# An antibody Fv against a Curtobacterium CdiI domain protein

The target is a CdiI immunity protein domain-containing protein from Curtobacterium, possibly a single domain of it. The site spans helical residues from Leu13 to Tyr30, a stretch of loop and helix from Thr32 to Tyr39, and the outlying Asp48, Arg52 and Ile85.

Target sequence: MPDDVSPVDLVDLESLTKQYPHSWTLMGAYCTVDWRDEYETAERLYDDAFGRMNRGELEEIDAELGGIAAEYPTDDAIERLLDTIGTGLDPSLDTGRTPVQWLGDLRRHVRGLIDARDA

Starting Fv: VH: QVQLVQSGAEVKKPGSSVKVSCKASGGTSNRYTISWVRQAPGQGLEWMGGIIINSGTANYAQKFQGRVTITADESTSTAYMELSSLRSEDTAVYYCARRVGIRAPSPVFNVWGQGTMVTVSS VL: QSVLTQPPSVSGAPGQRVTISCTGGNSGIGFGNFFHWYQQLPGAAPKLLIYGNDERLSGVPDRFSGSQSGTSASLAITGLQADDEADYYCQSFEFVYKLVFFGGGTQLTVL

Structure prediction before any mutation:
Amino acid sequence: MPDDVSPVDLVDLESLTKQYPHSWTLMGAYCTVDWRDEYETAERLYDDAFGRMNRGELEEIDAELGGIAAEYPTDDAIERLLDTIGTGLDPSLDTGRTPVQWLGDLRRHVRGLIDARDA
Amino acid sequence: QVQLVQSGAEVKKPGSSVKVSCKASGGTSNRYTISWVRQAPGQGLEWMGGIIINSGTANYAQKFQGRVTITADESTSTAYMELSSLRSEDTAVYYCARRVGIRAPSPVFNVWGQGTMVTVSS
Amino acid sequence: QSVLTQPPSVSGAPGQRVTISCTGGNSGIGFGNFFHWYQQLPGAAPKLLIYGNDERLSGVPDRFSGSQSGTSASLAITGLQADDEADYYCQSFEFVYKLVFFGGGTQLTVL
């Protein structure tokens, strides 16, 4: 699959950052061009990105990921979303999982963090 | 400790090209990014682009698109920046840089090469 | 042109406090989230001081501090010393084109 989807395929990024602010912070800010310098696995990156968040904030992230899963239910849809965000994370390369599987994995990881909180 | 060592100073004529090398040592991973930042005399820092060493995937600042080529040789842990169609305003110190041991959002550079002066004059 | 605006110069007397601003202005998507700060002495490569808005790199004195509000960041230096005389750069990331931007730089003079 092509790695560089044309800018003509971009959705309004400003709307995405308002609708999915936590997911945007993970994918747009933490998963930058050099994220692999310090994170051996994507899970370690998730732990850093979300590690100081309280239960309520993590529940907001879980709700965002649920909305993304509903709006982008196929591998192709998620790939286009990730290309629109411009993330440095590639689900296949970095996790060995399809985009749909990766999103499920991310959501399970967030739920694990929720379970670990005292709230 | 990770160190970045760059090739020596260059004097070039307008219209020619320059290729600066940046060799990394002291690290254990081949999964990192080298960025290139230049600084003209008396001017500020300007990011040119970067490359992921093990994949060879490069990203470029718009200003340099079409004139800069960034490549890597994973086997020697060396990144290269080639700037073509040189002009007098390309006279600058060219740095390579990366992060080591910093976990933060957005690219950040705590390890820098010594800099390579490139002078473009006839 | 830089999309991050810094004052070209600031000054202060020894022992005083100065701040250096870094403003993203109308730069759009993704700016102003996370800023890093660098010090550059004459003839030397830049040195990272503050990352992730407010985290000091190991070895940086606590009289250096960073903060962020909206698309702007600030570096504060208290107890000014002659050795603080340097150029200071902010840096952030623009997400649409995946670009690193440095501010124009601020020359700090200790009078």

Structures and outcomes are computed, not measured, with each effect coming from a comparison of predicted interfaces. Numbering runs sequentially along each chain. Binder residues carry VH or VL, and all others belong to the target. Each candidate is built on the best design so far, the reference, and compared with it.

## 1. VH R103K and VL G28N + F95Y

What happens when two conservative substitutions accompany the replacement of a glycine? The candidate is predicted to bind better and becomes the reference.

In CDR-H3, VH Lys103 still packs against Glu38 and Tyr39. It gives up the arginine's hydrogen bond to the Glu38 backbone but also escapes the nearby positive charge of Arg44, which may explain the gain. VL Tyr95, in CDR-L3, covers Trp24, Gly28 and Ala29 as phenylalanine did. VL position 28 makes no lasting contact either way.

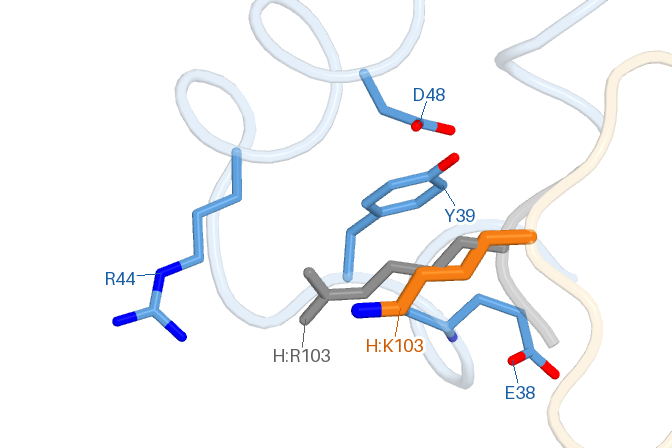
VH R103K near target Glu38, Tyr39, Arg44 and Asp48, with the old side chain gray, the new one orange and the target's residues blue. Each close-up shows one of several predicted models, with close polar atoms joined by dashes; the discussion ignores those that don't recur across predictions.

## 2. VH T33K + VL V96I

How do longer side chains fare in CDR-H1 and CDR-L3? They are predicted to diminish binding.

In the reference, VH Thr33 grazes Val33 and Asp34, while VL Val96 brushes Leu10 and Leu13. Lysine might seem a natural partner for Asp34, but the candidate cannot be placed reliably, so contacts offer no explanation.

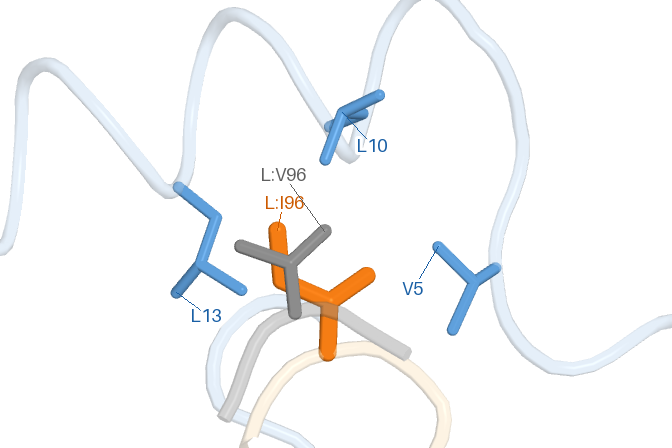
VL V96I beside target Val5, Leu10 and Leu13.

## 3. VH I102L and VL F34W + Y97V

What if one aromatic grows, another disappears and an isoleucine changes its branching? Predicted binding is far worse.

Beforehand, VL Phe34 in CDR-L1 rests on Thr25, VL Tyr97 lies against Val5, and VH Ile102 just reaches Glu38. The new complex is too uncertain to show which substitution is responsible.

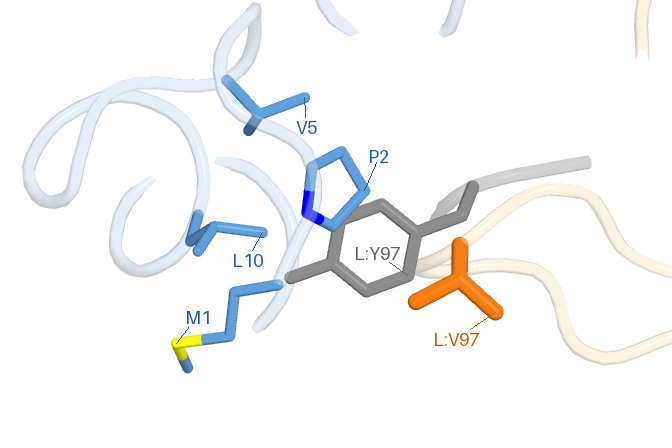
VL Y97V, laid onto the reference pose, with target Met1, Pro2, Val5 and Leu10.

## 4. VH A104G + VL Y95N

What does trimming a side chain in each CDR3 do? It is predicted to boost binding greatly, and this candidate becomes the reference.

VH Ala104 only skimmed Tyr30 and Tyr39, whereas glycine makes a backbone hydrogen bond to Tyr39. VL Asn95 leaves Gly28 and Ala29, stays against Trp24 and adds a backbone hydrogen bond to it. Elsewhere, VH Arg99 gains a hydrogen bond to Thr32, VL Phe34 reaches Tyr30, and VL Phe93 settles on Ala29 as VH Pro105 leaves it. The loops seem to seat more closely, though neither substitution can take the credit alone.

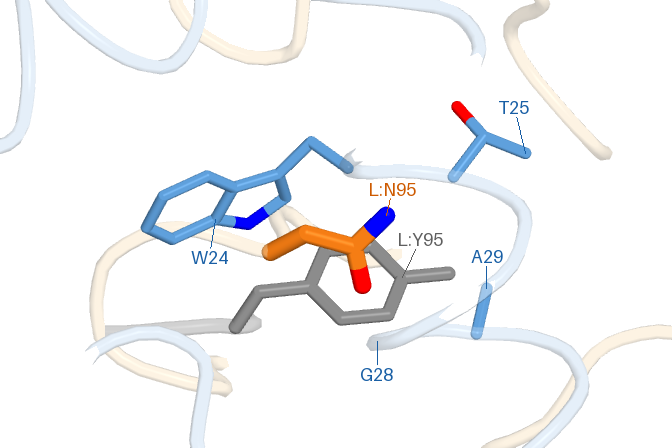
VL Y95N beside target Trp24, Thr25, Gly28 and Ala29.

## 5. VL D54T + N95G + Y97L

What follows when an acid, an amide and a ring leave VL together? The combination is predicted to be damaging.

VL Asp54, in CDR-L2, forms a salt bridge with Arg52 that neutral threonine cannot replace. VL Gly95 loses the hydrogen bond and most of the contact with Trp24, and VL Leu97 gives up a light touch on Leu13 and Glu14. VL Phe93 also leaves Ala29. Any of these losses could contribute.

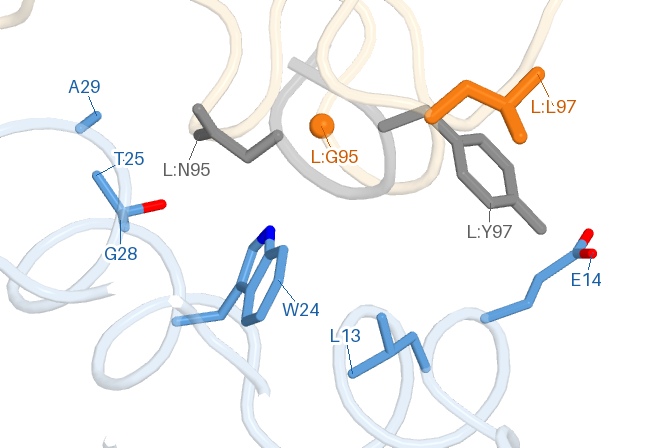
VL N95G + Y97L with target Leu13, Glu14, Trp24, Thr25, Gly28 and Ala29.

## 6. VH S106G and VL G32P + N95Y

How does the Fv respond to altered loop flexibility and a returning tyrosine? It is predicted to bind far worse.

VH Gly106 retains serine's main-chain hydrogen bond with Ala29, and VL Pro32 packs on Ala29 where glycine had no stable contact. However, the pose shifts, VL Tyr95 lies on Trp24 and Gly28 without the hydrogen bond, and VL Phe34 trades Tyr30 for Ala29. Proline's restricted backbone may be reshaping CDR-L1.

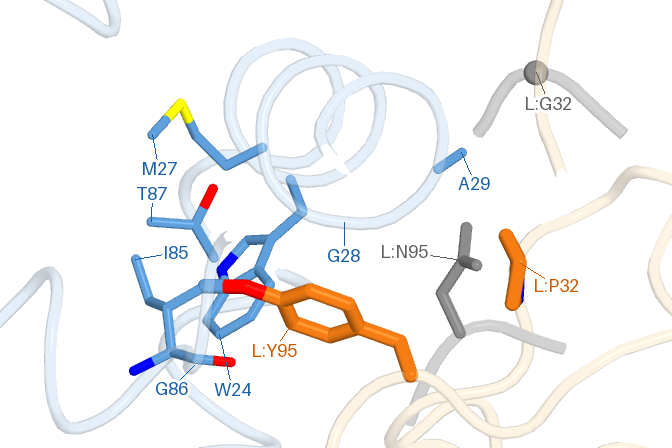
VL N95Y + G32P with target Trp24, Gly28, Ala29 and Ile85.

## 7. VL I29Y + N95Y

And if that tyrosine is paired with another in CDR-L1? The pair is predicted to be tolerated, with no clear gain, so the reference stays.

VL Tyr29 reaches Lys18 and Pro21, where isoleucine had no steady partner. VL Phe31 picks up Leu26, Tyr30 and Ala49, while VL Phe34 loses Thr25. This time VL Tyr95 keeps the backbone hydrogen bond to Trp24, suggesting that the bond matters more than side-chain size.

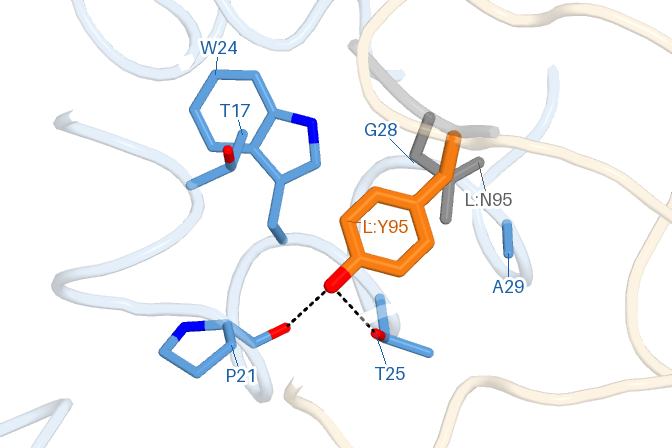
VL N95Y with target Thr17, Pro21, Trp24 and Thr25.

## 8. VH S106D and VL F31L + N95R

What comes of adding two charges and swapping a ring for leucine? Predicted binding diminishes sharply.

VH Asp106 loses the main-chain bond with Ala29. VL Phe31 had packed on Pro21 and made a backbone hydrogen bond to Thr25, but leucine only grazes Thr25. VL Arg95 moves from Trp24 to Ala29, and VH Ile102 loses its backbone bond to Glu38. Neither new charge finds a salt bridge to compensate.

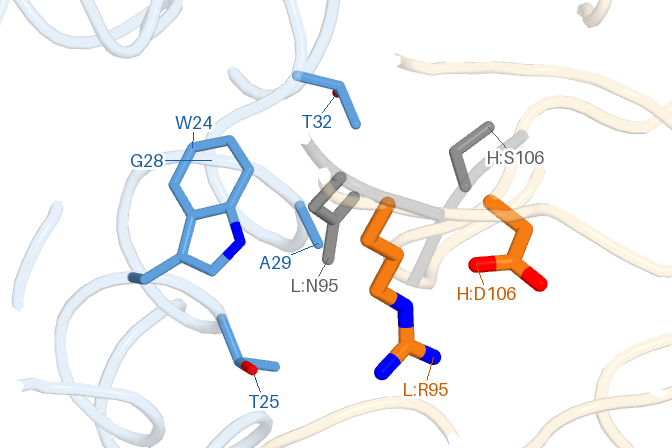
VL N95R + VH S106D with target Trp24, Thr25, Ala29 and Thr32.

## 9. VH V108T and VL F93Y + N95F

What about two new hydroxyls and the original phenylalanine at VL position 95? The set is predicted to be highly damaging.

VL Phe95 spreads over Trp24, Gly28 and Ala29 without the hydrogen bond, and VL Tyr93 sits on Thr32 instead of Ala29. The two rings may compete for space as the pose shifts. VH position 108 has no lasting contact before or after.

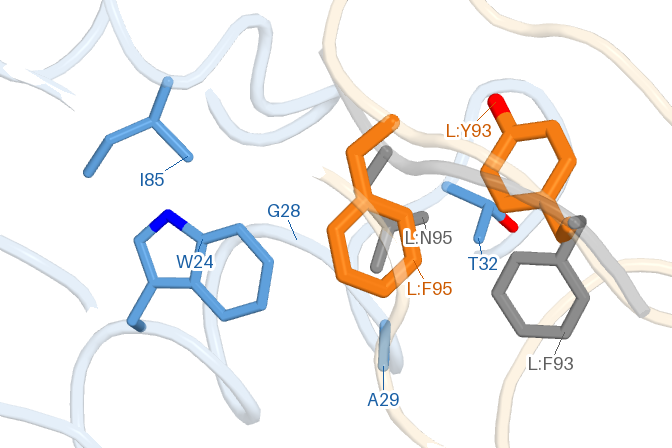
VL N95F + F93Y, with the reference laid onto the new pose, near target Trp24, Gly28, Ala29 and Thr32.

## 10. VL F31H + G52E + K98L

What happens when all three VL loops change polarity? The candidate is predicted to bind far worse.

VL Glu52 gains a salt bridge with the target's Arg52, which glycine scarcely reached, and a hydrogen bond to Tyr30. Yet VL His31 loses Pro21 and Thr25, and VL Leu98 rests on Ala29, unable to replace lysine's hydrogen bond to the Ile85 backbone. The pose shifts, and the new salt bridge apparently cannot offset these losses.

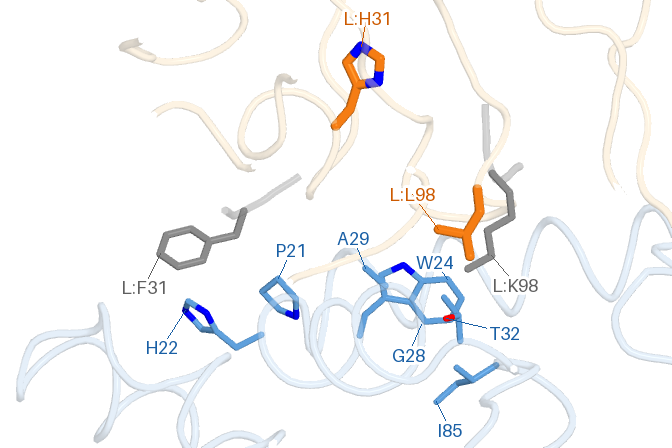
VL K98L + F31H with target Pro21, Trp24, Ala29 and Ile85.

## 11. VL G52L + F93W + Y97G

How does redistributing bulk across CDR-L2 and CDR-L3 play out? The model predicts weaker binding.

VL Leu52 hardly touches Arg52, much like glycine, and VL Trp93 still packs on Ala29. VL Gly97 drops the faint contact with Leu13 and Glu14. The cost may be indirect, since VL Phe34 leaves Thr25 and Tyr30 and VL Asn95 loses its hydrogen bond to Trp24.

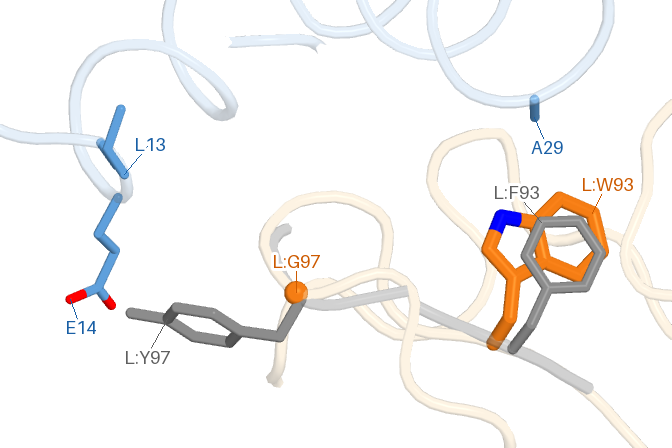
VL F93W + Y97G with target Leu13, Glu14 and Ala29.

## 12. VL I29Y + F93P

What if the CDR-L1 tyrosine comes with a proline in CDR-L3? This pairing is predicted to be damaging.

VL Tyr29 gains a backbone hydrogen bond to Thr25, but VL Pro93 loses Ala29 and VL Asn95 stops packing on Trp24. Since VL I29Y appeared in a tolerated candidate, proline is the likelier cause.

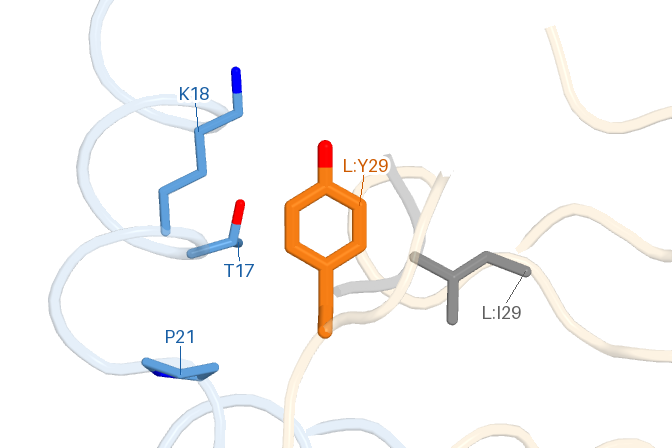
VL I29Y, with the reference laid onto the new pose, near target Thr17, Lys18 and Pro21.

## 13. VL F31G + G32P

What does a glycine–proline pair do in CDR-L1? It is predicted to diminish binding greatly.

VL Gly31 gives up Pro21 and Thr25, only brushing Thr17 and Trp24, while VL Pro32 meets Trp24. The pose shifts, and although VH Ser106 gains hydrogen bonds to Thr32 and Asp34, those from VH Arg99 to Thr32 and VH Ile102 to Glu38 disappear. CDR-L1 seems to help position the whole Fv.

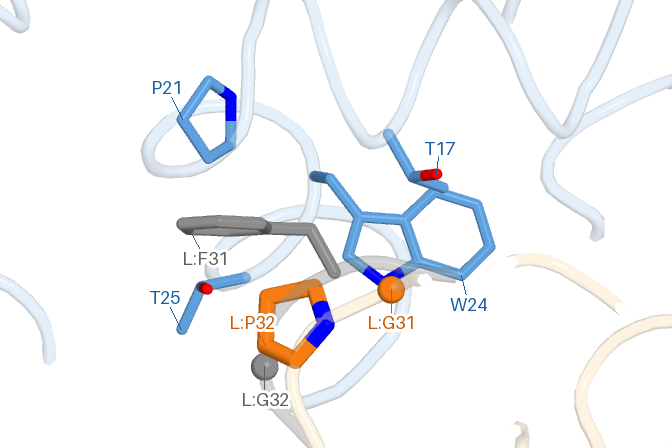
VL F31G + G32P, with the reference laid onto the new pose, near target Thr17, Pro21, Trp24 and Thr25.

## 14. VH R31K + VL F34Q

How does another arginine-to-lysine swap fare alongside a glutamine in place of a ring? The result is far worse predicted binding.

VH Lys31 avoids the like charge of Arg36 and lightly touches Val33 and Asp34. VL Gln34, however, leaves Thr25 and scarcely meets Tyr30. Losing that aromatic packing probably outweighs any electrostatic relief.

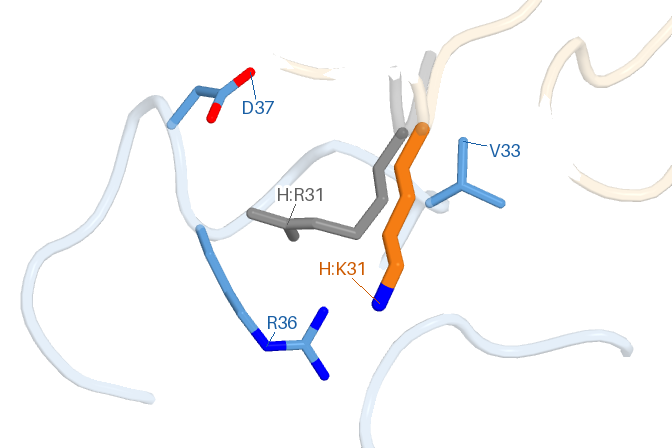
VH R31K near target Val33, Arg36 and Asp37.

## What this target wants from a binder

The best design is candidate 4, carrying VH R103K + A104G and VL G28N + F95N relative to the start. Its interface is modelled with confidence, and it is predicted to bind far better than the starting Fv.

Final Fv: VH: QVQLVQSGAEVKKPGSSVKVSCKASGGTSNRYTISWVRQAPGQGLEWMGGIIINSGTANYAQKFQGRVTITADESTSTAYMELSSLRSEDTAVYYCARRVGIKGPSPVFNVWGQGTMVTVSS VL: QSVLTQPPSVSGAPGQRVTISCTGGNSNIGFGNFFHWYQQLPGAAPKLLIYGNDERLSGVPDRFSGSQSGTSASLAITGLQADDEADYYCQSFENVYKLVFFGGGTQLTVL

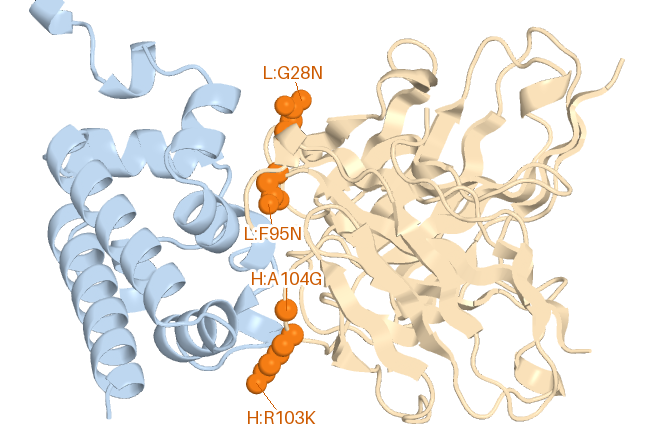
The final complex, with the target pale blue, the binder pale orange and side chains that differ from the start as orange spheres.

The predictions favor a CDR-H3 whose backbone hydrogen-bonds to Ala29, Glu38 and Tyr39, with VH Lys103, Gly104 and Ser106. Charges suit places where they have partners: VH Arg99 at Asp34, VL Asp54 and Glu55 at Arg52, and VL Lys98 at the Ile85 backbone.

Along the helical surface, they favor VL Phe31 on Pro21, VL Phe34 on Thr25 and Tyr30, and VL Phe93 on Ala29. VL position 95 should keep its backbone bond to Trp24, as asparagine does in the best design and tyrosine does in one setting.

The predictions argue against replacing those phenylalanines, putting proline at VL position 32 or 93, or gaining a contact at the cost of the established pose. Because substitutions always came in groups, these preferences for individual positions remain inferences.